The starting design, a 66-residue minibinder, lay with its first strand paired along a strand of the target and the adjoining face of its sheet against a target helix. The target was effector-associated constant component EACC1 from Actinoplanes, possibly just one domain of it.

Target sequence: MSPVELRCVPGLAALPRDHSALLLAEGELRADLRAARISVRDKRVPAPDTKGWQTDLALSLSGPAGIAGVTAVFKAWLARDRRRSITVTRAEQPDGSTAVTITGDAVSDETVRLALERLLGPADEPGHEEAD

Starting binder: DNPGHIILERITKDPFIATVFNDSREDALRYARRAVGRLAPVEREGNVYYIDITFDSKALLDRFAQ

Every structure and binding outcome here is a prediction, with no measurement behind it. Residues numbered up to 66 below are the binder's, and all higher numbers are the target's.

Binder H5, I7, E9 and I11 made backbone hydrogen bonds to target T103, T101, A99 and S97, respectively. I6 and L8 reached between that strand and the helix, while F21, V48 and Y50 lay against the helix itself. D23 and N47 added hydrogen bonds near its start. This design was the first reference, and each round was built on and compared with the reference of the moment.

Round 1 replaced E with N at position 9, where the glutamate both touched target A99 and paired with its backbone. Predicted binding was flat, and the reference stayed. N9 lost the packing but kept the backbone bond, probably the more important interaction.

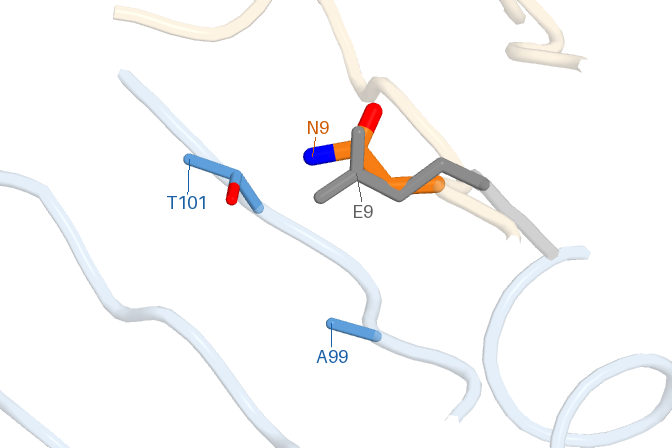
E to N at position 9 near target A99 and T101, with the old side chain gray, the new one orange and target residues blue. The close-ups each come from a single predicted structure, whose polar contacts are dashed; the text follows the consensus of the predictions, so the two can differ.

Round 2 changed L to A at position 8, which nestled among target T98, V100, R118 and L119. The variant was predicted to bind far less readily and was dropped. It could not be placed reliably on the target; alanine presumably left too much of the space between strand and helix empty.

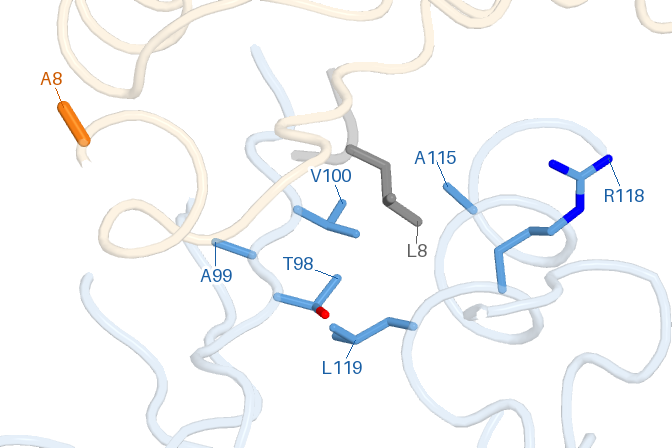
L to A at position 8, overlaid on the earlier pose near target T98, V100, R118 and L119.

Round 3 changed D to E at position 52, a fourth-strand site with no lasting target contact. The replacement was favorable for predicted binding and became the reference. E52 made no steady contact either. Elsewhere, D23 gained target V107 and L8 lost L119, shifts that do not clearly explain the gain.

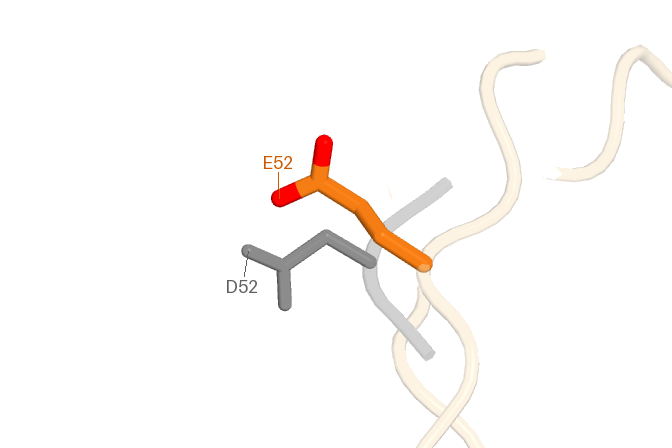
D to E at position 52, with no target residue near enough to draw.

Round 4 combined L to A at position 8, T to S at 12, N to T at 22 and N to D at 47. L8 had contacted target T98, V100 and R118, T12 and N22 had grazed D95 and T111, and N47 had hydrogen-bonded to E110. Computed binding was down, and the set was discarded. A8 scarcely reached A99 and V100, S12 and T22 stayed marginal, and D47 kept its backbone bond but put a negative charge beside E110. Lost packing and repulsion may both have contributed.

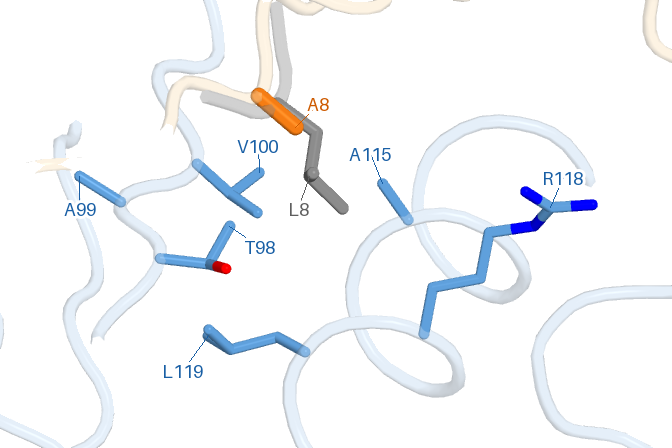
L to A at position 8 near target A99, V100 and R118.

Round 5 changed T to Y at position 12, which only brushed target D95. The binder was now expected to bind less readily, so threonine stayed. The ring rested against D95 and G96, and that added contact does not account for the loss.

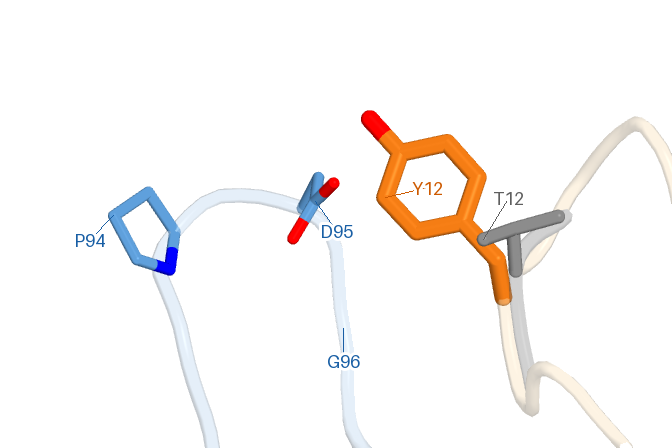
T to Y at position 12 near target P94, D95 and G96.

Round 6 changed L to T at position 8, R to Q at 10, V to H at 48 and Y to W at 50. L8 had sat against target T98, V100 and R118, and R10 had made only glancing contacts. V48 had touched E110, T111 and L114, and Y50 had hydrogen-bonded to R118. The set was strongly unfavorable for modelled binding and was not kept. No dependable pose emerged, perhaps because three helix-facing side chains changed shape or polarity at once.

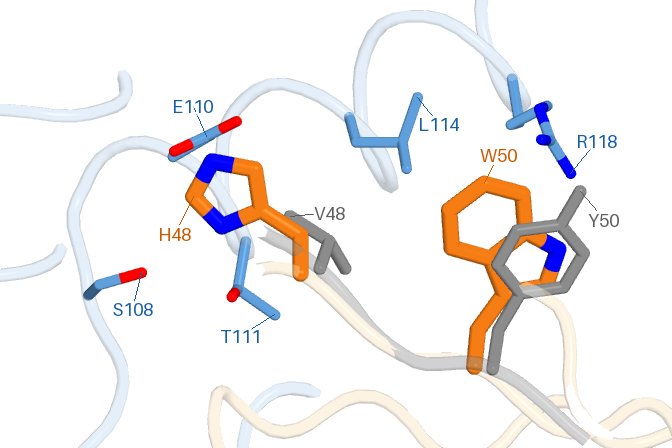
V to H at position 48 and Y to W at 50, overlaid on the earlier pose near target E110, T111, L114 and R118.

Round 7 changed E to R at position 43, a third-strand site without a steady partner. Predicted binding was level, and the reference stood. R43 skimmed the target's tail from P126 to E129, apparently too lightly to matter.

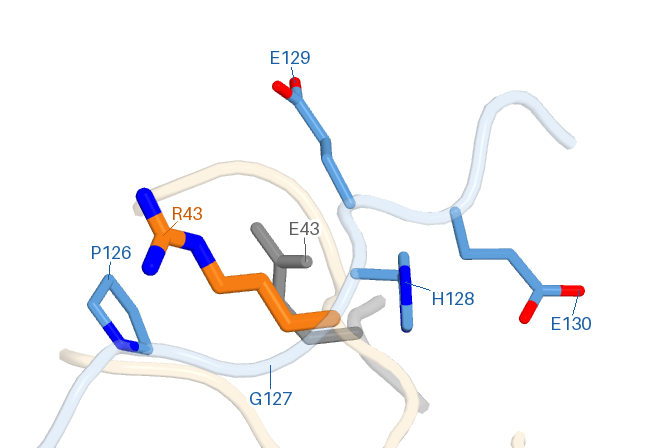
E to R at position 43 beside target P126 through E130.

Round 8 changed F to Y at position 21, whose second-strand ring lay on target L114, A115 and R118. The variant was predicted to bind much as before and was not adopted. Y21 kept L114 and A115 but lost R118, suggesting that either ring covered the hydrophobic patch adequately.

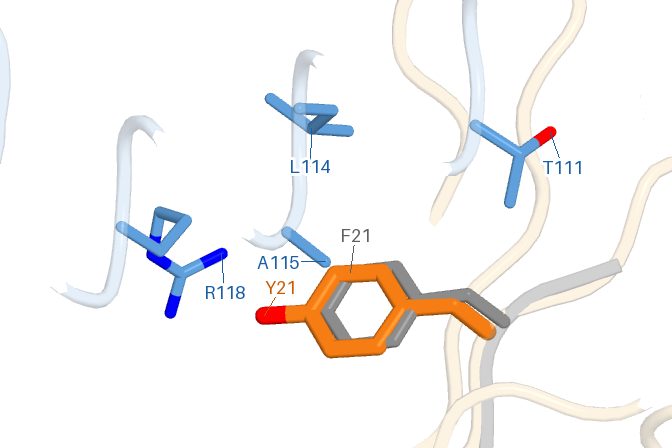
F to Y at position 21 near target L114, A115 and R118.

Round 9 changed I to T at position 6, E to D at 9, N to K at 47 and Y to H at 50. I6 had been tucked among target I102, V107, T111, V112 and A115, and the others had hydrogen-bonded to A99, E110 and R118, respectively. The combination was highly unfavorable for computed binding and was dropped. Its placement was uncertain. A polar threonine in a largely hydrophobic pocket is one plausible cause, but the replacements cannot be separated.

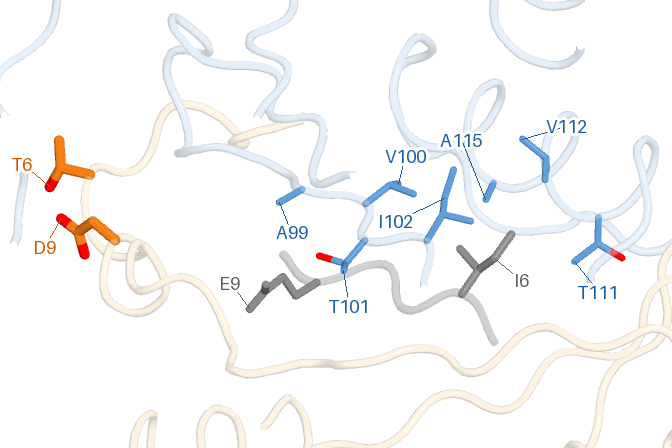
I to T at position 6 and E to D at 9, overlaid on the earlier pose near target A99, I102, V112 and A115.

Round 10 changed G to A at position 4, E to R at 9, I to E at 11 and D to E at 23. G4 had grazed target T103, G104 and V107, E9 and I11 had paired with the target strand, and D23 had hydrogen-bonded to S108 and T111. Predicted binding fell, leaving the reference in place. A4 met G104 and A106, and the strand pairing survived, but E23 lost the bonds to T111 and the S108 backbone. The shorter aspartate may fit the start of the helix better.

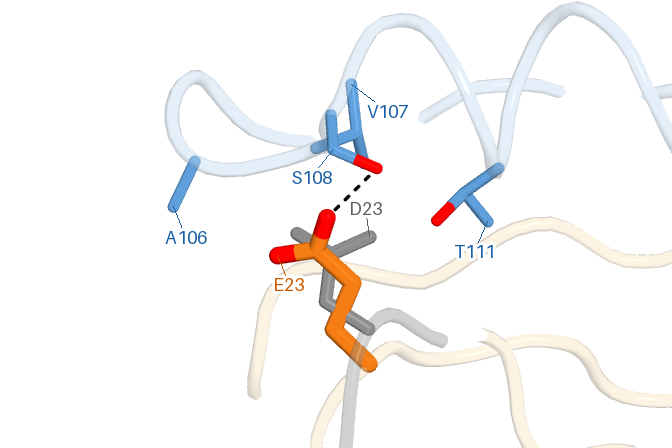
D to E at position 23 near target V107, S108 and T111.

Round 11 changed I to V at position 6, P to S at 15, and E to R at both 43 and 45. I6 had filled its pocket, P15 and E43 had lacked steady partners, and E45 had touched target L114 and formed a salt bridge with R118. This binder was predicted to bind far more readily and became the reference.

V6 retained I102, V107 and T111, while S15 still had no steady contact. R43 now lay against E129, and R45 kept L114 despite the like charge of nearby R118. Among unchanged residues, R44 paired with the H128 backbone, R10 bonded to the R118 backbone, and L8 regained L119. A more positive third strand may have recruited the acidic tail, but arginine at 43 had done little alone, and no single replacement can take the credit.

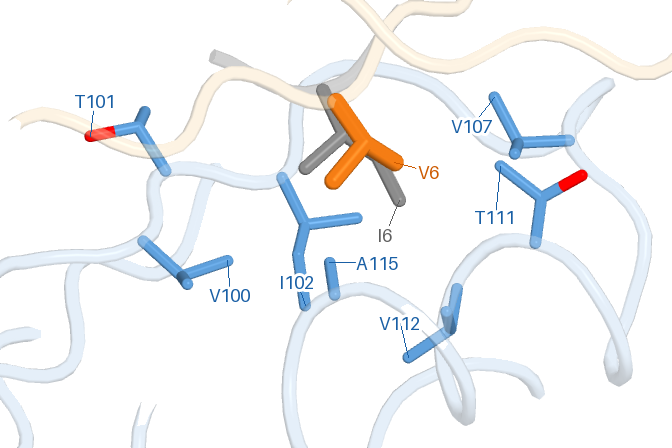
I to V at position 6 near target I102, V107, T111, V112 and A115.

Round 12 changed R to M at position 45, which sat on target L114 close to R118. This was neutral for predicted binding, so arginine stayed. M45 kept L114 and reached E125 and P126, suggesting that a positive charge was not essential here.

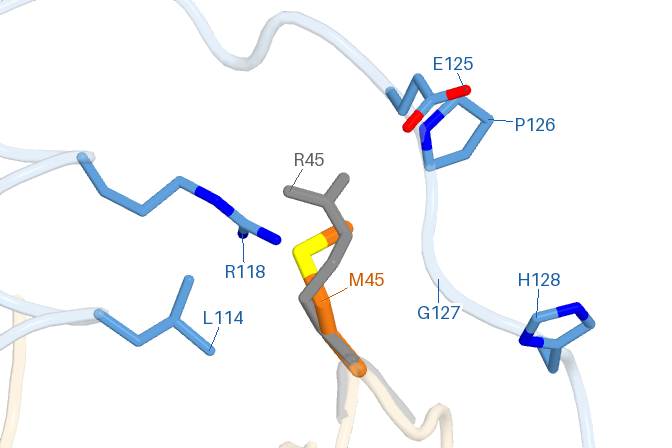
R to M at position 45 near target L114, R118, E125 and P126.

Round 13 changed I to V at position 11, the backbone partner of target S97. Computed binding was flat, and isoleucine remained. Valine made the same bond, as one would expect of another strand-friendly, beta-branched residue.

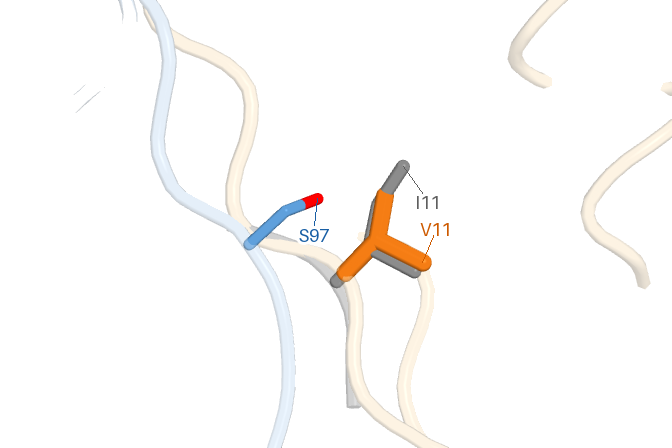
I to V at position 11 beside target S97.

Round 14 changed L to F at position 8, I to L at 11, K to F at 13 and R to Y at 43. L8 had touched target V100 and L119, I11 had paired with S97, K13 had brushed D95, and R43 had met E129. The variant was expected to bind less readily and was set aside. F8 added T98 and R118, and L11 kept its pairing, but F13 and Y43 found no steady partners. Although R45 gained a salt bridge to E125, the bonds from R44 to H128 and R10 to R118 disappeared, which may have outweighed the gains.

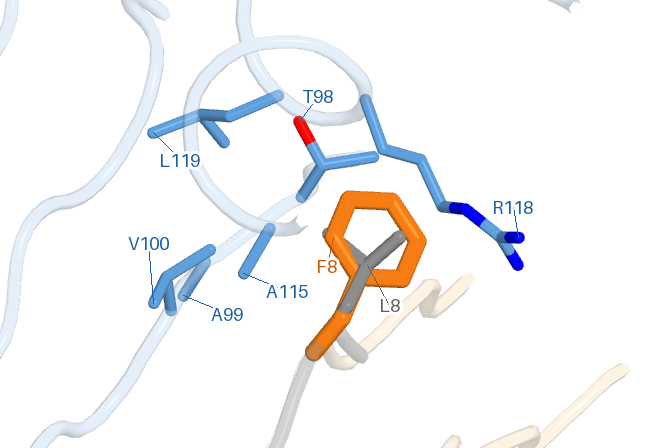
L to F at position 8 near target T98, V100, R118 and L119.

Round 15 changed V to E at position 48, which rested on target E110, T111 and L114. The replacement was unfavorable for modelled binding, and valine stayed. E48 lost L114, and neighboring N47 lost its hydrogen bonds to E110. A carboxylate probably suited neither the hydrophobic leucine nor the acidic glutamate.

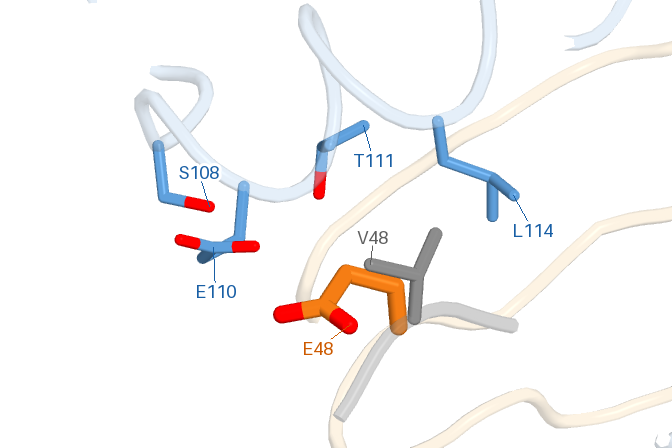
V to E at position 48 near target E110, T111 and L114.

Round 16 changed L to I at position 8, N to K at 47, V to R at 48 and Y to Q at 50. L8 had contacted target V100 and L119, while the other three had lined the helix along E110, T111, L114 and R118. Predicted binding was sharply down, and the set was discarded. No trustworthy pose was found, possibly because flexible polar side chains had replaced much of the surface covering L114.

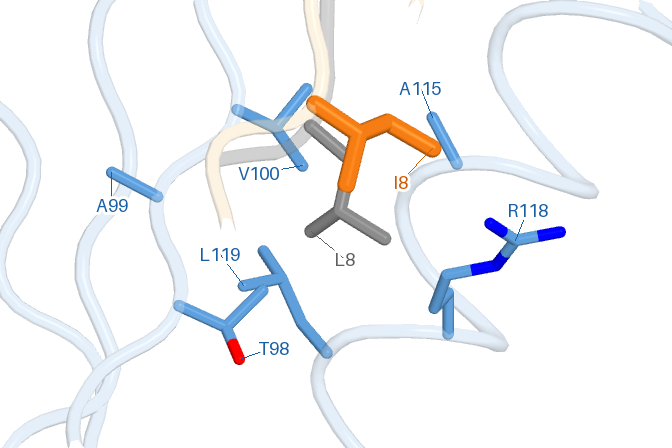
L to I at position 8, overlaid on the earlier pose near target V100, R118 and L119.

Round 17 repeated F to Y at position 21, where phenylalanine still lay on target L114, A115 and R118. The binder was predicted to bind about as before, and the reference held. Tyrosine again kept L114 and A115, while packing between R43 and E129 and between Y50 and R118 lapsed. The hydroxyl seemed to offer no net benefit.

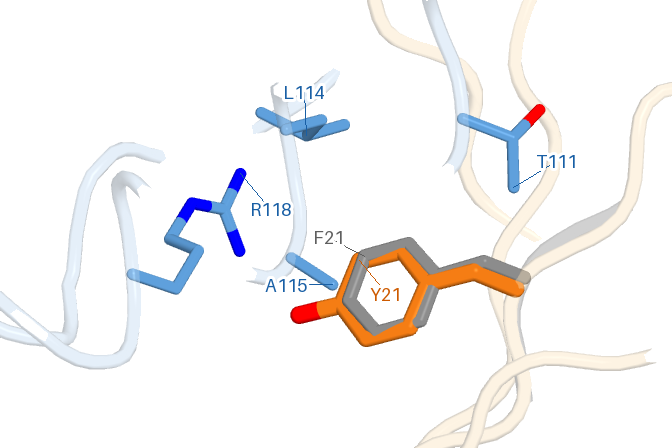
F to Y at position 21 beside target T111, L114, A115 and R118.

The best design was that of round 11, with predicted binding far better than the starting design's. It carried I to V at position 6, P to S at 15, E to R at 43 and 45, and D to E at 52, and its interface was modelled with confidence.

Final binder: DNPGHVILERITKDSFIATVFNDSREDALRYARRAVGRLAPVRRRGNVYYIEITFDSKALLDRFAQ

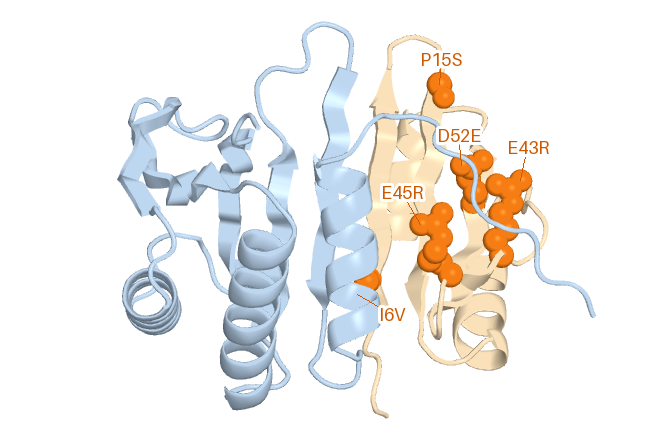
The final complex, with the target pale blue, the binder pale orange and side chains that differ from the start as orange spheres.

The predictions favored a binder that paired its backbone with the target strand through positions 5, 7, 9 and 11, with some side-chain latitude at 9 and 11. Beside that strand they favored a hydrophobic face: valine or isoleucine at 6, leucine at 8, phenylalanine or tyrosine at 21, and valine at 48. The best models also kept D23 bonded to target S108 and T111, N47 to E110, and Y50 to R118, though these three were never changed alone. The acidic tail appeared to suit a basic third strand, with R43 and R44 alongside it and either arginine or methionine at 45. The clearest things to avoid were alanine at 8, glutamate at 48, tyrosine at 12, and making several helix-facing side chains more polar at once.